# Substitutions in a nanobody modelled against 7,8-dihydroneopterin aldolase

The starting design was a 118-residue nanobody, placed across a helical surface and an adjoining loop of 7,8-dihydroneopterin aldolase from the PVC group of bacteria.

Target sequence: MSSDRKTMDQIRLSRITLNTVIGVNPRERKTPQPVNVDLTLHLDLRAAGRRDRLRDTIDYAALVQRVRKVASKSHFRLLESLAEALAGLCLREKRVAAVDVTVEKPQALPGIGVAVTISRSR

Starting nanobody: QVQLQESGGGLVQPGGSLRLSCIASGRTFDLLNMGWFRQVPGKERTFVSGILWEIGFRYYVNSVKGRFTISRDRAKNTVYLQMNSLKPEDTAVYYCAASTYDSDDDYWGQGTQVTVSS

Modelled complex:
Amino acid sequence: MSSDRKTMDQIRLSRITLNTVIGVNPRERKTPQPVNVDLTLHLDLRAAGRRDRLRDTIDYAALVQRVRKVASKSHFRLLESLAEALAGLCLREKRVAAVDVTVEKPQALPGIGVAVTISRSR
Amino acid sequence: QVQLQESGGGLVQPGGSLRLSCIASGRTFDLLNMGWFRQVPGKERTFVSGILWEIGFRYYVNSVKGRFTISRDRAKNTVYLQMNSLKPEDTAVYYCAASTYDSDDDYWGQGTQVTVSS
């Protein structure tokens, strides 16, 4: 039996493919490349589940569109910086208490992806 | 739809400081970011620094990190670039730039000259 305060409901937004300028190589600084993003939003979903009302939850389609636009207009060097920016964007949603962000360069090295996961709360 | 006006350029000696300002007007409710690019004659325009408008997240090209500081005043729709420890290689025309969520277009100011020389 959990203590109930350690686990919160969540919305998972998985396999978000972004195109962004990222990396320190001069060629990387001019050409967008694909990165994969997973977002886990921690929030209370009880009201939305009981009342079947959109205003009781997050408009995650809109959030994904904002995430994609930020990535397309950004020039971060590090995966860590992109992850911090996306976490900040998610936490602008008042209902979101915490977020886990994973950002992956799937071909950072031959046959090897590199990913960064961070967790942030309000 | 967004108009940008820069100010604050000028002539300074190496090691000196300048502060650039850029005021955004027009349809500014949907700003995604604002920032600065620079251009040396005969070369392409290059990124210097940016700020995500809503959350205030700041980012820089490596060559200016630690010397330049970007900041914003949301009430005045103004972005600033504090440039310290200026070097001759910082000499360029500096352009303010902005993007919005509702358009794929980027918006640009007219540019302000920064010259660092003895």

Residues are numbered sequentially along each chain, without an antibody numbering scheme. All structures were predictions, and every effect on binding was computed from them rather than measured.

The binder's CDR2 covered a largely nonpolar patch, with L52 on target V70, I55 on G88 and R92, and F57 and Y59 around F76. Binder L32 and N33 in CDR1 met the helix carrying target K69 and K73. Three acidic binder residues formed salt bridges with the basic surroundings: E54 with R66 and R92, D104 with K69, and D106 with K73.

Each variant was built on the best design so far, called the template, and compared with it.

## D30S

Binder D30, in CDR1, made no lasting contact with the target. The bottom line on D30S was that predicted binding was unaffected. Serine made no contact either, suggesting that this side chain mattered little to the interface. The template kept D30.

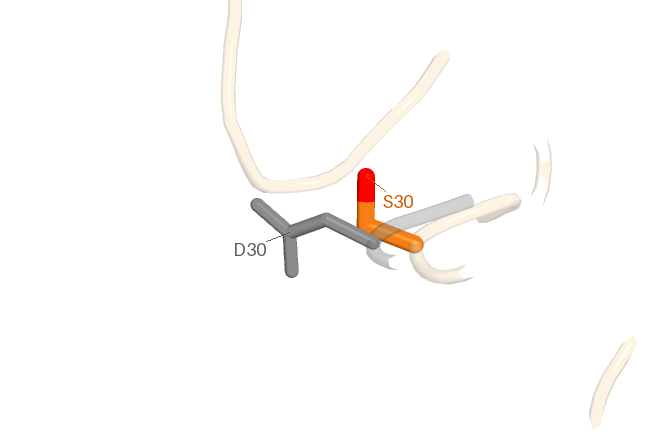
D30S, with the old side chain gray and the new one orange; target residues, blue in these close-ups, are too distant to be drawn here. Here and below, any dashes link polar atoms that lie close in one sampled model; a bond that most other predictions lack is treated as absent in the text.

## F57N

Binder F57, in CDR2, lay against target F76, E84 and A85. Predicted binding was greatly diminished by F57N. The variant could not be placed reliably on the target and was dropped. In this template, the interface may have depended on the broad nonpolar surface of the ring.

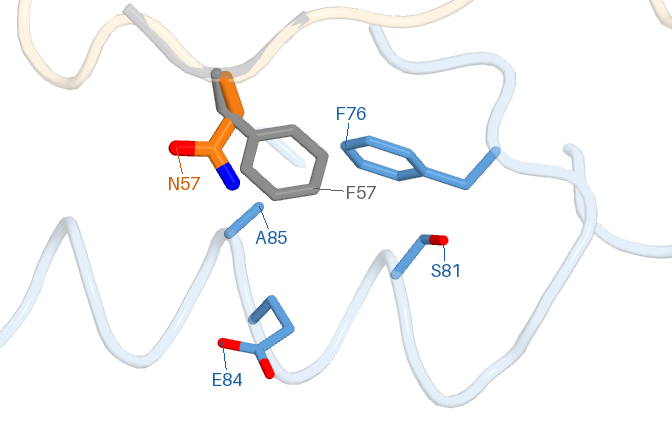
F57N laid onto the template's pose, with target F76, S81, E84 and A85.

## L52I

Binder L52, in CDR2, touched target V70. Set against the template, the L52I variant was indistinguishable in predicted binding. Isoleucine reached F76 as well as V70, and binder F37 and Y59 gained contacts with target H75 and S74. However, L32 lost its contact with K73, N33 its hydrogen bond to that residue's backbone, and Y101 its contact with K69. Gains and losses may have cancelled, and the template was unchanged.

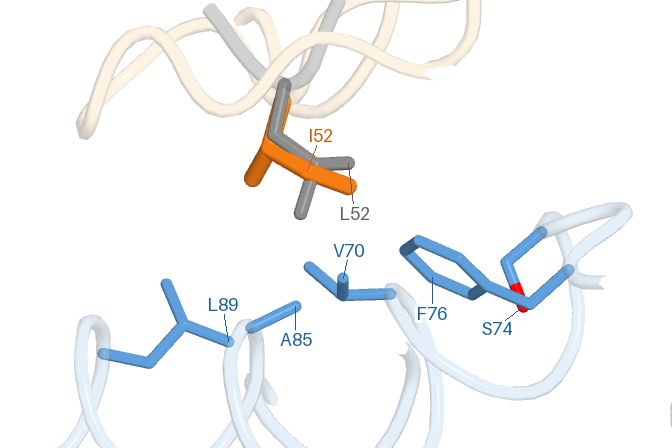
L52I with target V70, S74, F76, A85 and L89.

## L52I and R58T

This variant paired the substitution at L52, which touched target V70, with one at its CDR2 neighbor R58, which had no steady contact. With both in place, the target was predicted to be engaged far better than by the template. The contacts shifted as with L52I alone, and binder N33 also gained a hydrogen bond to the backbone of V70.

Since L52I alone was neutral, the gain pointed to R58T, at least alongside I52. T58 made no steady contact, so the contacts offer little explanation. Removing a positive charge near a basic surface may have helped. Both substitutions entered the template.

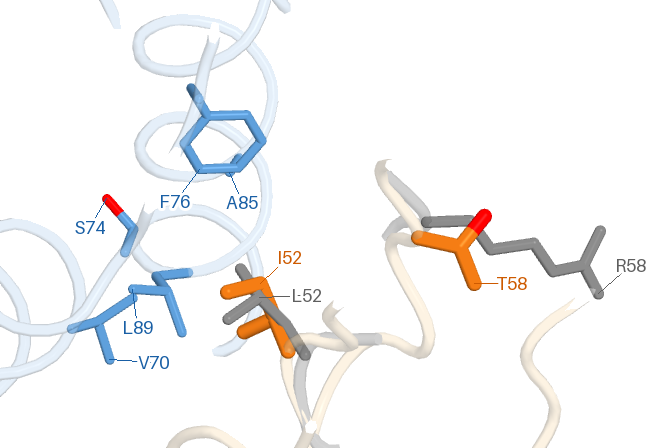
L52I and R58T with target V70, S74, F76, A85 and L89.

## N33T

Binder N33, in CDR1, now hydrogen-bonded to the backbone of target V70 and rested against K73. With N33T in place, the binder appeared in the predictions to underperform the template by a wide margin. Threonine only grazed K73, and binder Y59 lost a hydrogen bond to the backbone of H75. The shorter, branched side chain probably could not reach where the amide had. N33 stayed.

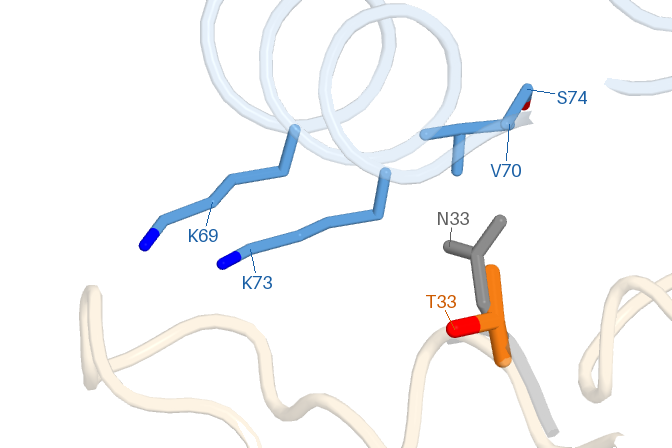
N33T with target K69, V70, K73 and S74.

## D106Y

Binder D106, in CDR3, lay against target K73 and formed a salt bridge with it. For D106Y, the bottom line was improved predicted binding. Tyrosine kept the contact and hydrogen-bonded to the K73 backbone, although Y59 lost its bond to the backbone of H75. An aromatic ring can cover the long aliphatic stem of a lysine, which may have been worth more than the salt bridge. Y106 was carried forward.

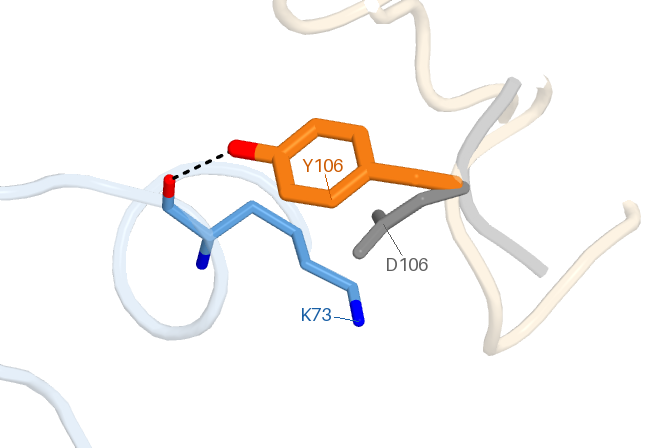
D106Y with target K73.

## F57N with I52, T58 and Y106

Binder F57 still touched target F76, E84 and A85, but the template now held three substitutions. Here predicted binding was enhanced by F57N. Asparagine kept the contacts with F76 and A85, and three hydrogen bonds appeared elsewhere: binder N33 to S74, Y59 to the K73 backbone, and framework N62 to R77. Binder K65 no longer set its charge close to R77, while E54 lost its salt bridge with R66.

The smaller residue may have let an otherwise better-anchored binder settle differently. A substitution that had been very damaging was thus favorable in another background, and N57 joined the template.

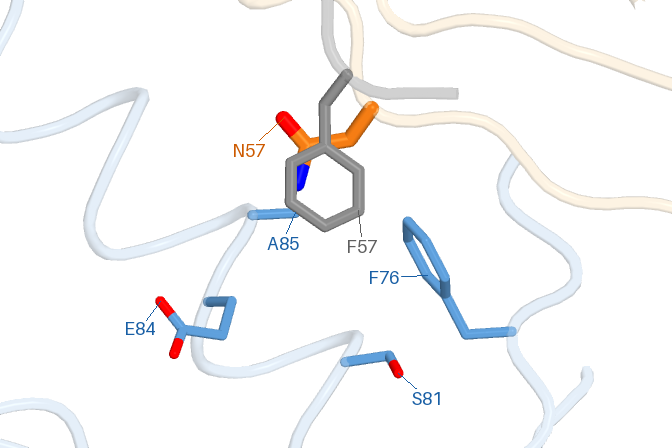
F57N with target F76, S81, E84 and A85.

## D104T

Binder D104, in CDR3, formed a salt bridge with target K69 and, through its backbone, a hydrogen bond with K73. Compared with the template, the D104T variant was far inferior in predicted binding. No dependable complex emerged. Threonine cannot form a salt bridge, so the charge pair was probably an anchor, unlike the one at position 106. D104 was retained.

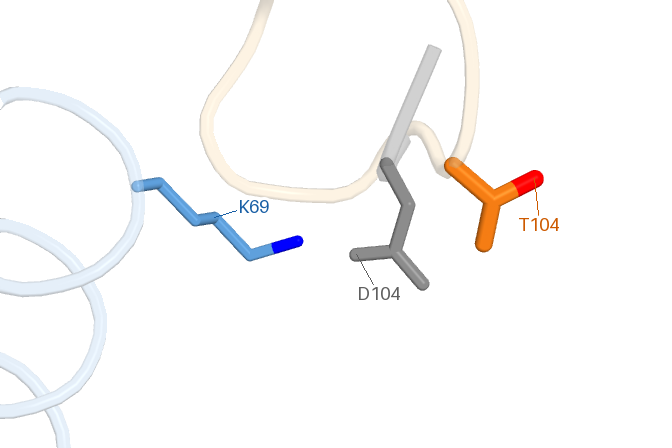
D104T laid onto the template's pose, with target K69.

## E54Q

Binder E54, in CDR2, lay along target R92 and formed a salt bridge with it. With E54Q, the target was predicted to be engaged far worse than by the template, and the binder's placement became uncertain. Glutamine has nearly the shape of glutamate, which implicates the missing negative charge. E54 stayed.

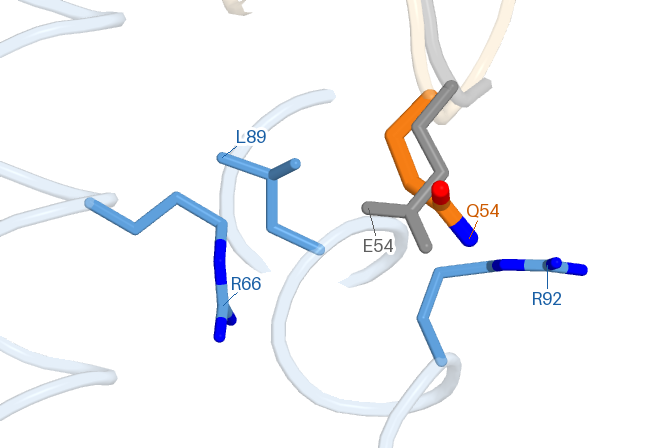
E54Q laid onto the template's pose, with target R66, L89 and R92.

## N57G

Binder N57 touched target F76 and A85. Carrying N57G, the binder appeared in the modelling to fall far short of the template, with no credible binding position. Glycine removes the side chain and loosens the backbone, and either could have unsettled CDR2. The template kept N57.

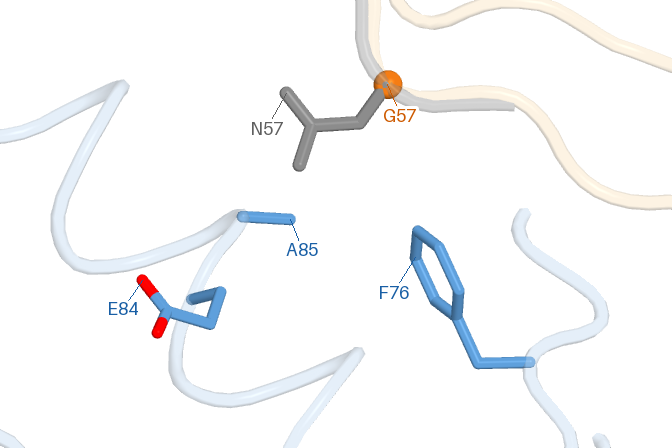
N57G laid onto the template's pose, with target F76, E84 and A85.

## N33S and I55V

Binder N33 touched target V70 and K73 and hydrogen-bonded to S74 and the V70 backbone. Binder I55, in CDR2, covered A85, G88, L89 and R92. The bottom line on this pair was much poorer predicted binding, without a reliable model of the complex. Both substitutions shortened well-connected side chains, so either or both could have been responsible. Neither was kept.

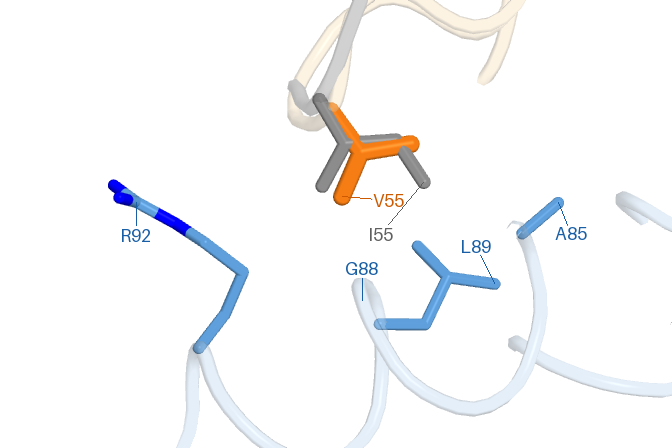
I55V laid onto the template's pose, with target A85, G88, L89 and R92.

## T58P

Binder T58 only brushed target F76. Predicted binding was essentially unaffected by T58P. Proline brushed F76 in the same way, while binder Y60 gained a backbone hydrogen bond to target R29 and N62 gained a contact with it. These additions brought no evident benefit, and T58 remained.

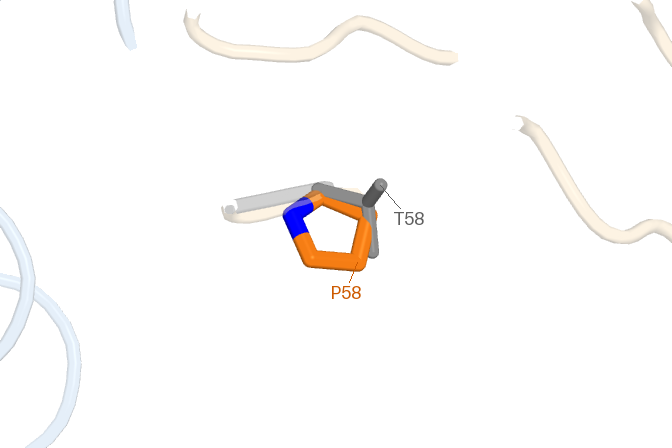
T58P, with no target residue near enough to be drawn.

## T58N

T58N replaced the same threonine at the edge of target F76. Against the template, this variant's predicted binding was indistinguishable. Asparagine also made only a glancing contact. Three quite different uncharged residues had performed alike, consistent with the earlier gain coming from the removal of arginine. The template was unchanged.

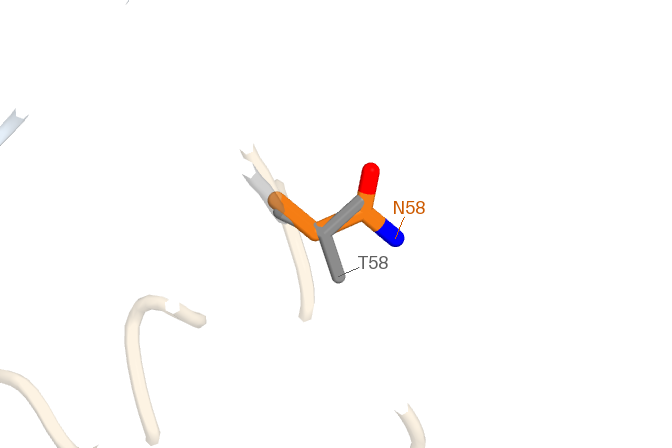
T58N, with no target residue near enough to be drawn.

## N57Q and Y59F

Binder N57 touched target F76 and A85, while Y59, also in CDR2, lay along S74, H75 and F76 and hydrogen-bonded to the K73 backbone. With both substitutions, the target was predicted to be engaged worse than by the template.

Q57 kept its contacts and added a hydrogen bond to the A85 backbone. F59 kept the ring contacts but, lacking the hydroxyl, lost the bond to K73. Binder N33 gave up V70 and its bond to S74, bonding to the K73 backbone instead. This rearranged network may explain the decline, though neither substitution can be singled out. Both were discarded.

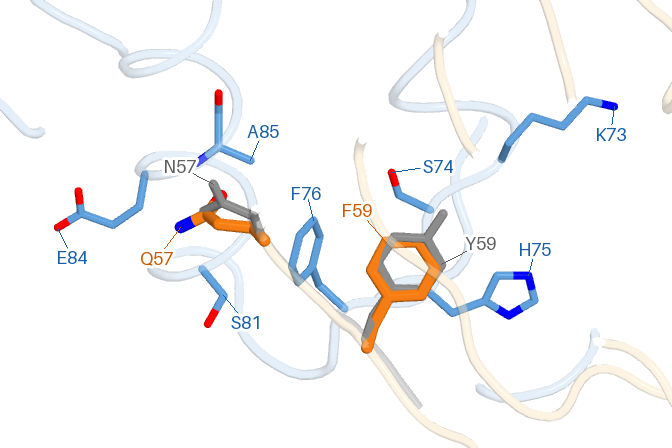
N57Q and Y59F with target K73, S74, H75, F76, S81, E84 and A85.

## N57S

This variant changed only binder N57, which sat against target F76 and A85. With N57S, the binder appeared to match the template in predicted binding. Serine kept F76 but lost A85, and binder Y60 and N62 picked up contacts with target R29. A small polar side chain apparently sufficed where glycine had not. N57 remained.

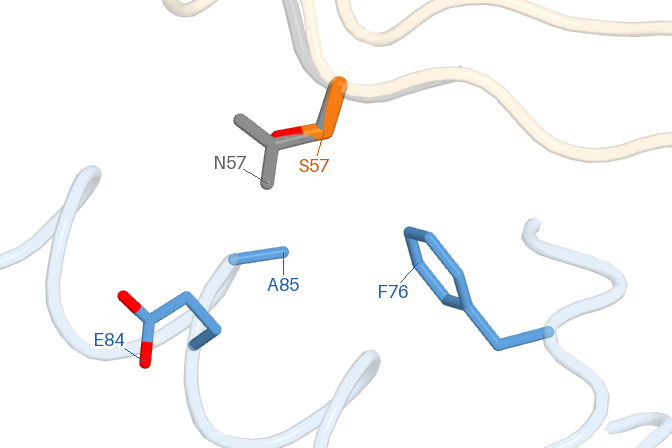
N57S with target F76, E84 and A85.

## I55V and S99E

Binder I55 covered target A85, G88, L89 and R92, and S99, in CDR3, touched K73. With I55V and S99E together, the predictions placed the binder far below the template and yielded no trustworthy pose. Valine may have left a gap, or glutamate may have crowded K73 despite its complementary charge. Both variants containing I55V fared badly, but it was never tested alone. Neither substitution was kept.

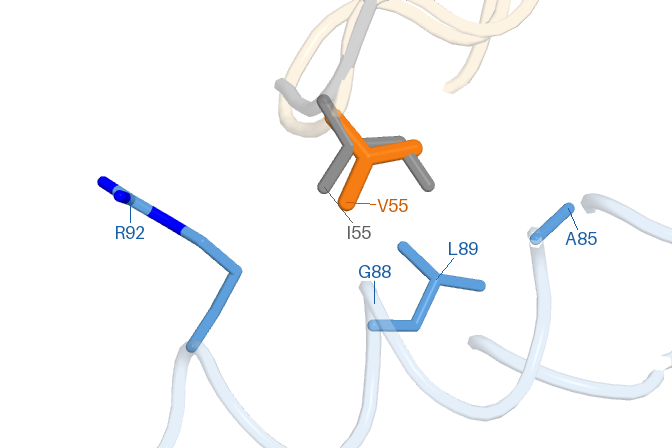
I55V laid onto the template's pose, with target A85, G88, L89 and R92.

## The resulting design

The best design carried L52I, F57N, R58T and D106Y. Its predicted binding was far better than that of the starting design, and its interface was modelled with confidence.

Final nanobody: QVQLQESGGGLVQPGGSLRLSCIASGRTFDLLNMGWFRQVPGKERTFVSGIIWEIGNTYYVNSVKGRFTISRDRAKNTVYLQMNSLKPEDTAVYYCAASTYDSDDYYWGQGTQVTVSS

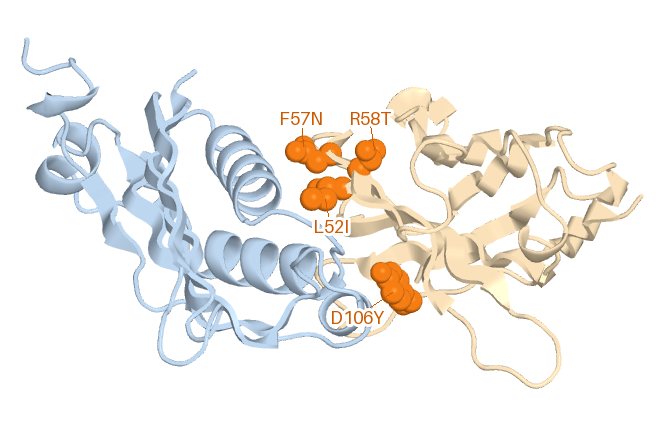
The final complex, with the target pale blue, the binder pale orange and the side chains that differ from the start as orange spheres.

## What this target wants from a binder

The predictions favor acidic side chains at binder positions 54 and 104, facing target R92 and K69, and neutralizing either was very costly. Not every lysine needed an acid, however: beside target K73, tyrosine at 106 was preferred to aspartate.

They also favor asparagine at 33, which reached target S74 and the V70 backbone. Leucine or isoleucine suited position 52, over V70. Isoleucine at 55, over the A85 to R92 stretch, and tyrosine at 59, along the S74 to F76 loop, seem worth keeping, although both were changed only in pairs.

Position 57, beside target F76, depended on context. Phenylalanine suited the starting design, whereas asparagine or serine suited the later template. Position 58 accepted threonine, proline or asparagine, and position 30 seemed to matter little. The predictions argue against arginine at 58, glycine at 57 and shortening the side chain at 33.